Side-chain changes in a minibinder against 4'-phosphopantetheinyl transferase

The target is 4'-phosphopantetheinyl transferase from Actinomycetes.

Target sequence: MRSVRVAVAPKAPQVGESAAARKLLCRLIASPATVVNGPNGRPFLPGRLDLSISLSHSGEWVAAAVGVGVDVGVDVQVPERATDGLIRRCCTSETGVALAGMADRDVEFAWIWTAQEACVKATGQGLAGLPWRIPVDVGQRAGTWQGVRWVSLRGRSPVPASCAYREMS

Starting binder sequence: MSDDDDFLFLYISFNPDSDLSPLEAMESRVYIPPNSPRAKEYARELKKLLETNDDAPDMREDILEIVNKYL

Folding the sequences together gives this model.
Amino acid sequence: MRSVRVAVAPKAPQVGESAAARKLLCRLIASPATVVNGPNGRPFLPGRLDLSISLSHSGEWVAAAVGVGVDVGVDVQVPERATDGLIRRCCTSETGVALAGMADRDVEFAWIWTAQEACVKATGQGLAGLPWRIPVDVGQRAGTWQGVRWVSLRGRSPVPASCAYREMS
Amino acid sequence: MSDDDDFLFLYISFNPDSDLSPLEAMESRVYIPPNSPRAKEYARELKKLLETNDDAPDMREDILEIVNKYL
């Protein structure tokens, strides 16, 4: 049986970002676990090869995802200034025009980027996955890209975050 | 662990094999550690975000009900 589980949480200021994300993962699976970095920096659990995992942190926020029978990716992003150059590089021209008209464009760009990053993480390709080429529109809540399905956590997560999954390869 | 962590934990789960899309089938829960000294502060912050975010899904009301128990 396949499943996807995702957790998003703040971290205590004195706790390291990676340690907090790993602690959140252990709470999500209800088990202690040793996380090891695999190829392209993709984390895995040597004692639980039946699980696909993904970790993310941004500012004082962490996220973790666990997939059973699927590869997963998760990304969390505290909004930062979305420059015109960054928007042109990472968005279609139609999306870029829509963002230019928004008061909260920095926030919306963070939502878009988390969907792009989550998809790349689900494939395990890192920057070779070219996240900026994944089309994501303003306000888009879910999509499919090259066999990867993604869902935005907007409306549920207090910080921009997205999750993605695909058939295991 | 939970007492010292001041965790606000958003848990989301769905079954990829569901006939519904992940967006429609997604179940979410909010966990605020009991007896956390910052539990009310986190609950107020989350409530403010959910009440001001027009993108809230069908589960927004259920999440706000849980959060309001801490306030």

All structures and binding outcomes described here are computed predictions, not measurements.

Would swapping the baseline, at first the starting binder, for the Phe7Trp design improve predicted binding? No, it's a lateral change. The mutation enlarges an aromatic side chain in a binder loop, but neither version can be placed reliably on the target, so there are no contacts to compare.

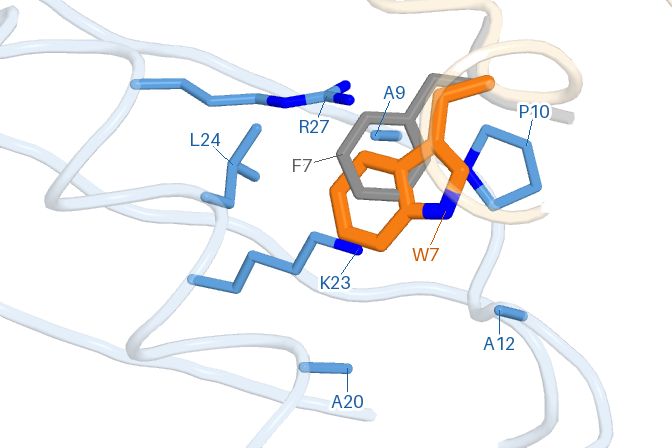
Phe7Trp, with the old side chain in gray, the new in orange, and target residues including Ala9, Lys23 and Leu24 in blue. The close-ups each come from a single predicted structure, whose polar contacts are dashed; only those that persist from model to model count as bonds in the text.

True or false: Asp5Gln strengthens predicted binding. False; it is essentially unchanged. Removing a negative charge from this binder loop leaves the pose uncertain, and Asp5 stays.

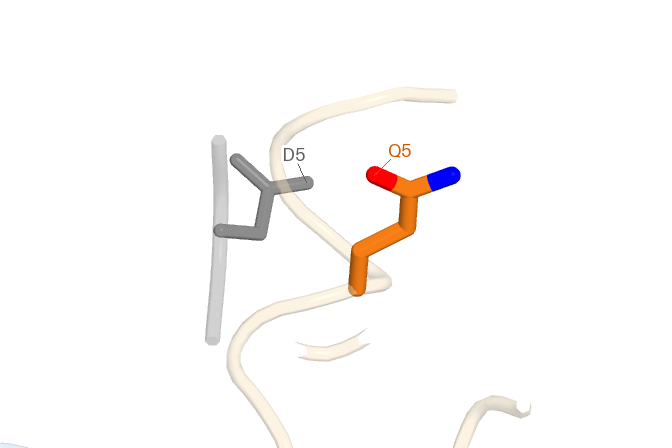
Asp5Gln, with the old binder laid onto the new pose and no target residue close enough to draw.

What's the expected binding outcome of Pro22Phe? A reduction. A rigid loop proline gives way to a bulky aromatic residue. Neither design has a trustworthy pose, so contacts cannot explain the drop.

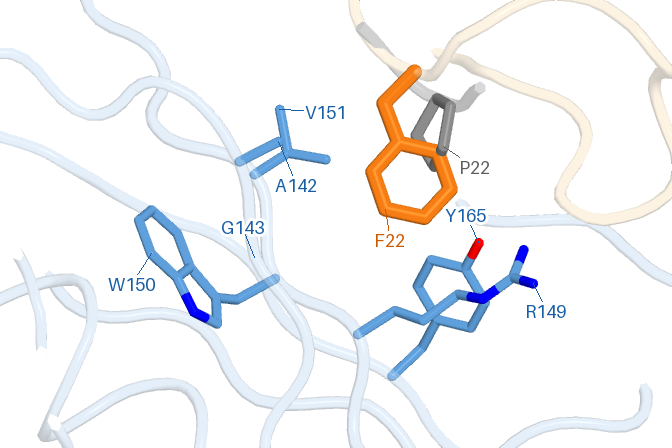
Pro22Phe near target Trp150, Val151 and Tyr165.

Does modelled binding get worse or better with Phe9Tyr+Leu10Phe+Leu23Asp? Much better, most likely, and this design becomes the baseline. The binder now takes a defined position. On its first strand, Tyr9 rests against target Ala9, Leu24 and Arg27, while Phe10 forms a backbone hydrogen bond with target Val8 and contacts target Trp61 and Pro158. In a binder loop, Asp23 makes a salt bridge with target Arg141 and a hydrogen bond from its backbone to target Arg156. Rings on nonpolar surfaces and an acid beside arginines are plausible matches, but this design cannot apportion the credit.

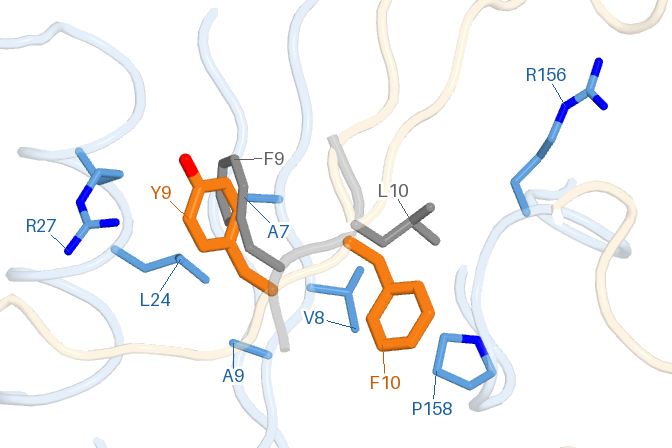
Leu10Phe and Phe9Tyr with target Val8, Ala9, Leu24, Arg27 and Pro158.

Would trading the baseline for the Pro16Asn design improve predicted binding? No, it's a large setback. The binder's loop proline nestles against target Arg2, Ser3, Val4 and Tyr165, and with asparagine the binder has no reliable placement. Proline probably supplies both a nonpolar surface and a stiff backbone, which the flexible, polar replacement lacks.

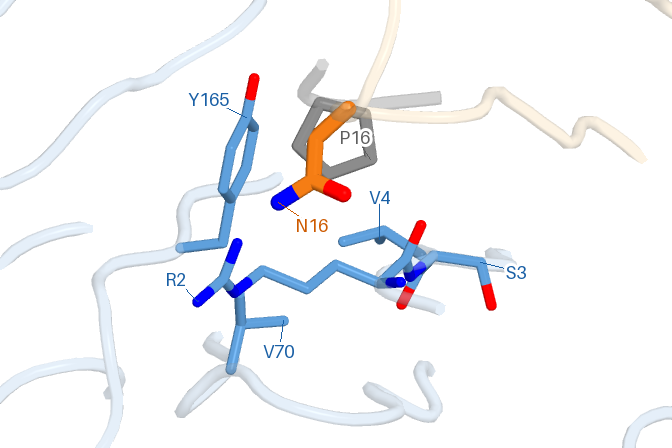
Pro16Asn beside target Arg2, Ser3, Val4 and Tyr165.

True or false: Leu8Asn+Ile12Asn+Asp17Gly strengthens computed binding. False; it gets weaker. Binder Asn8 still touches target Pro10. On the strand, Asn12 keeps the backbone hydrogen bond to target Val6 but loses isoleucine's packing against target Leu153 and Arg156, and in a loop Gly17 gives up the salt bridge to target Arg2. These losses appear to outweigh gains elsewhere, including a salt bridge from binder Asp23 to target Arg156, though no single mutation can be blamed.

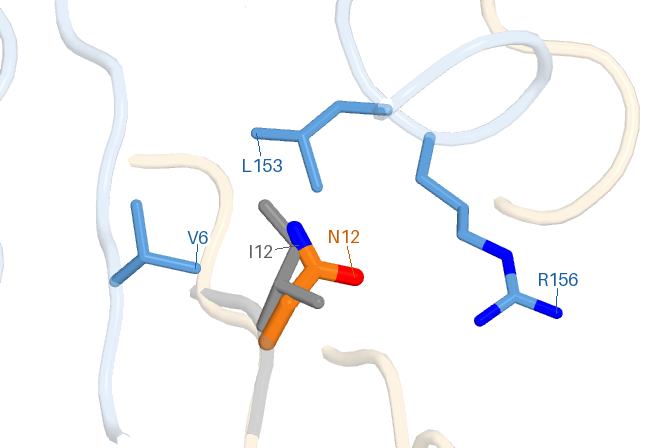
Ile12Asn with target Val6, Leu153 and Arg156.

What's the predicted binding outcome of Phe10Val? A large reduction. The baseline's ring reaches from the binder strand to target Trp61 and Pro158, and with valine the pose becomes uncertain. Valine is hydrophobic and suits strands, so the likely shortfall is its reach or its lack of a ring.

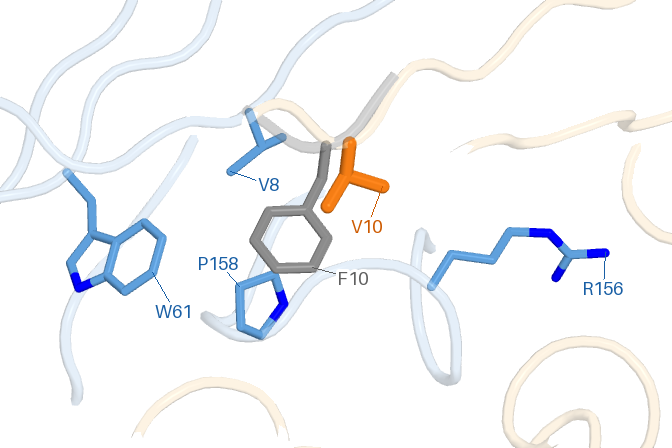
Phe10Val with target Val8, Trp61 and Pro158.

Is binding expected to get worse or better with Phe10Ala? Much worse, most likely. Only a methyl group remains where the ring met target Trp61 and Pro158, and again no dependable pose emerges. Alanine and valine could both make the backbone bond to target Val8, which suggests that this bond needs support from side-chain packing.

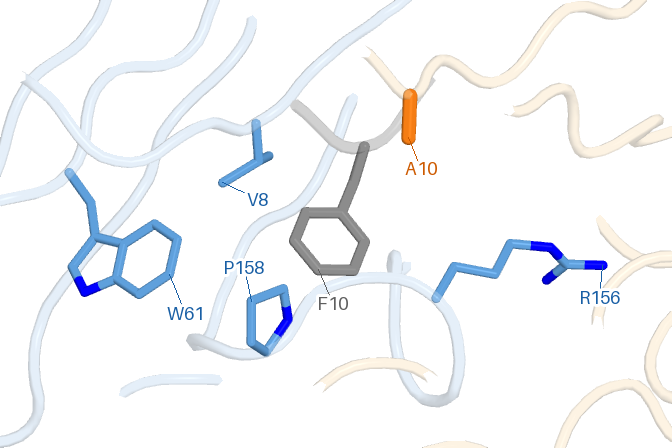
Phe10Ala with target Val8, Trp61 and Pro158.

Would replacing the baseline with Tyr9Gly+Asn15Ser+Arg38Val improve modelled binding? No, it's a major setback. The binder loses its defined position. In the baseline, its loop residues Asn15 and Arg38 only graze target Arg2 and Ala12, respectively, whereas Tyr9 lies against target Ala9, Leu24 and Arg27. Glycine removes that ring and tends to loosen strands, making it the main suspect, although it is not tested alone.

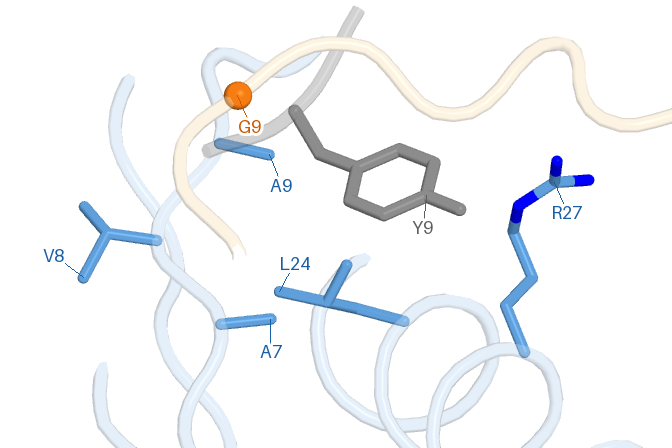
Tyr9Gly with target Ala9, Leu24 and Arg27.

True or false: Asp4Leu strengthens predicted binding. False; it stays about the same. Leucine in this binder loop still leans on target Lys23 but cannot form aspartate's salt bridge with it. A new bridge between binder Asp55 and target Arg141 may compensate, or the original may matter little. The baseline keeps Asp4.

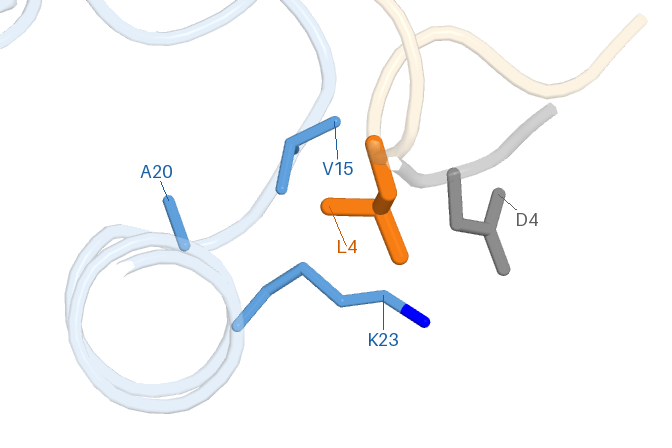
Asp4Leu near target Val15, Ala20 and Lys23.

What's the computed binding outcome of Leu8Ile? A reduction. Leucine in this binder loop sits against target Pro10, while isoleucine only brushes target Ala9 and Pro10. Farther away, binder Asp58 loses its backbone hydrogen bond to target Gly155 and its salt bridge to target Arg156, although binder Met59 gains contact with that glycine. Branching closer to the backbone may fit less well and shift the binder.

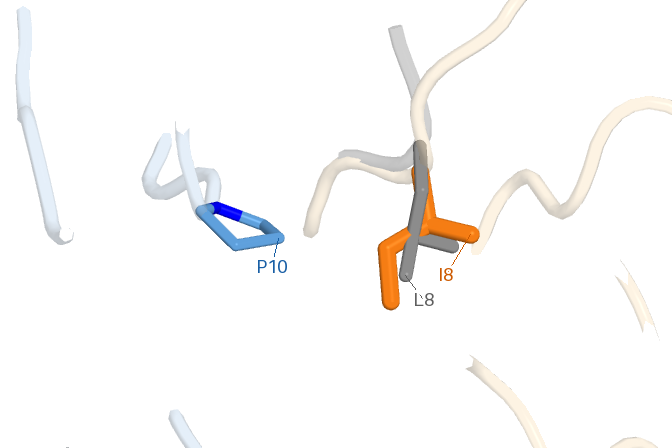
Leu8Ile beside target Pro10.

Can you tell whether predicted binding gets worse or better with Ile12Glu? Far worse, most likely. The binder's isoleucine packs against target Leu153 and Arg156, and with glutamate no reliable pose remains. An acid might seem a good partner for arginine, but this spot appears to need nonpolar contact with the leucine and the arginine's carbon chain, and burying a charge there would be costly.

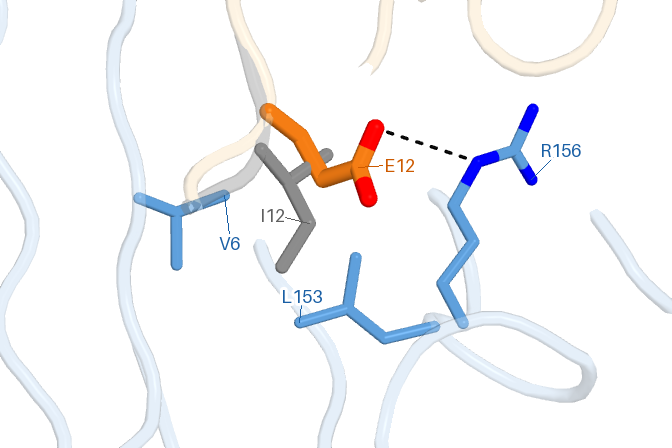
Ile12Glu with target Val6, Leu153 and Arg156.

Would swapping the baseline for the Glu45Leu design improve expected binding? Yes, it's a large improvement, and the mutation is carried forward. On the binder's first helix, glutamate hardly reaches target Pro10, whereas leucine settles against it, plausibly a better match for the nonpolar ring. Binder Asp55, Pro57 and Asp58 also gain packing against target Pro158, Gly155 and Arg156, respectively, while binder Asp17 loses its packing against target Arg2.

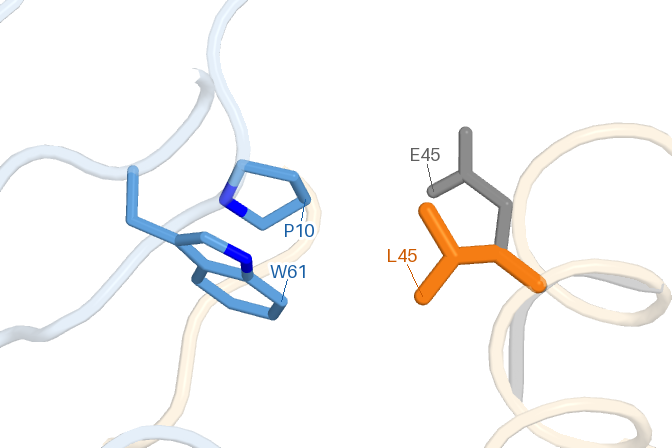
Glu45Leu with target Pro10 and Trp61.

True or false: Asp55Phe strengthens modelled binding. True, it improves, and this design becomes the baseline. Phenylalanine keeps the binder loop's contact with target Pro158, and an aromatic face probably suits proline better than a charge does. The backbone hydrogen bonding to target Gly155 moves from binder positions 55 and 58 to Ala56, and binder Pro57 and Asp58 stop packing against that glycine. Binder Phe10 also picks up contact with target Val8 and renews it with target Trp61, so some of the benefit may be indirect.

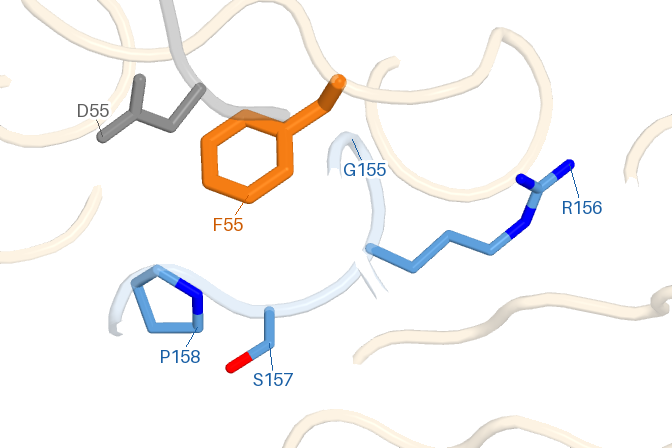
Asp55Phe near target Gly155, Arg156 and Pro158, with the old binder laid onto the new pose.

What's the predicted binding outcome of Phe7Val? No meaningful shift. The binder's loop phenylalanine lies against target Ala9, Lys23 and Leu24, while valine only skims target Ala9 and Arg27. The ring's contacts apparently contribute little, though the baseline retains Phe7.

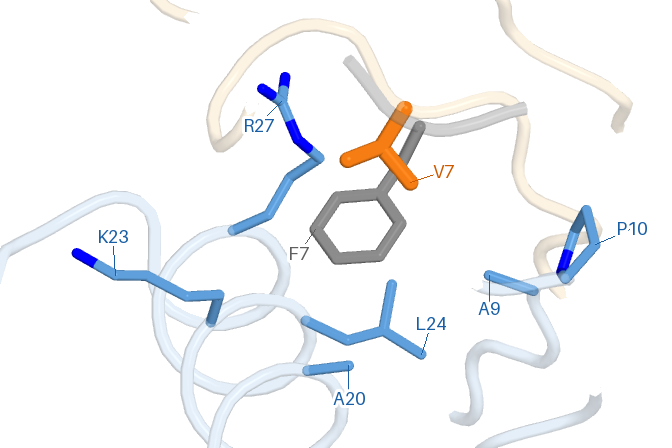
Phe7Val near target Ala9, Lys23, Leu24 and Arg27.

Does computed binding get worse or better with Leu8Pro+Ile12Gln+Asn15Asp? Worse, most likely. Binder Pro8 still meets target Pro10, and Asp15, like asparagine, scarcely reaches target Arg2. Binder Gln12 keeps its backbone bond and its contacts with target Leu153 and Arg156, even adding a hydrogen bond to the latter's backbone, but no longer packs against target Val6. Despite some new contacts elsewhere, binder Phe10 loses its packing against target Val8 and Trp61, and binder Asp4 its salt bridge to target Lys23. Looser packing along the strand may explain the drop, but the mutations' separate effects are unknown.

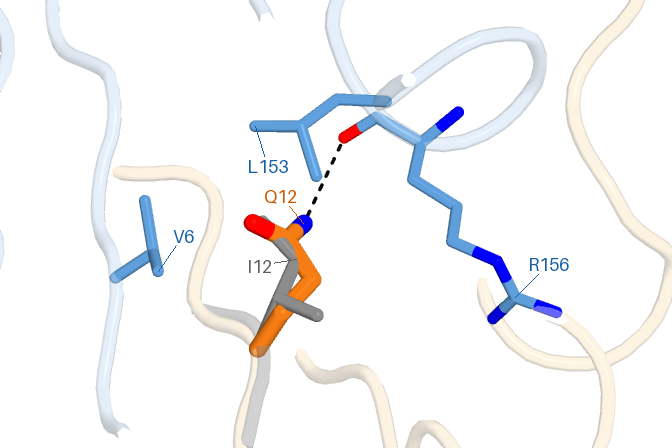
Ile12Gln with target Val6, Leu153 and Arg156.

The best design overall carries Phe9Tyr+Leu10Phe+Leu23Asp+Glu45Leu+Asp55Phe. It has a confidently modelled interface and is predicted to bind far better than the start.

Final sequence: MSDDDDFLYFYISFNPDSDLSPDEAMESRVYIPPNSPRAKEYARLLKKLLETNDFAPDMREDILEIVNKYL

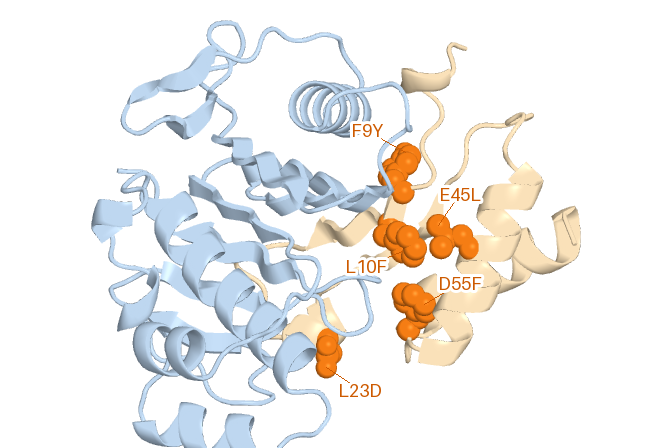
The final complex, with the target in pale blue, the binder in pale orange and side chains that differ from the start as orange spheres.

What does this target want from a binder? The predictions favor a strand that pairs its backbone with target Val4, Val6 and Val8 and supports that pairing with nonpolar side chains. The clearest preferences in and beside this binder strand are a large ring at position 10 for target Trp61 and Pro158, a hydrophobic residue such as isoleucine at 12 for target Val6, Leu153 and Arg156, and proline at 16 for target Val4 and Tyr165.

They also favor covering the target's prolines, with binder leucines at 8 and 45 near Pro10 and phenylalanine at 55 against Pro158. Binder Tyr9 beside target Leu24 and Arg27, and binder Asp23 bridging target Arg141 and Arg156, look useful too, though their evidence comes only from combined mutations. Binder positions 4 and 7 tolerate the substitutions tried. The changes to avoid in the binder are shrinking Phe10, putting an acid or probably any polar side chain at 12, trading Pro16 for asparagine or Leu8 for isoleucine, and probably removing the ring at 9.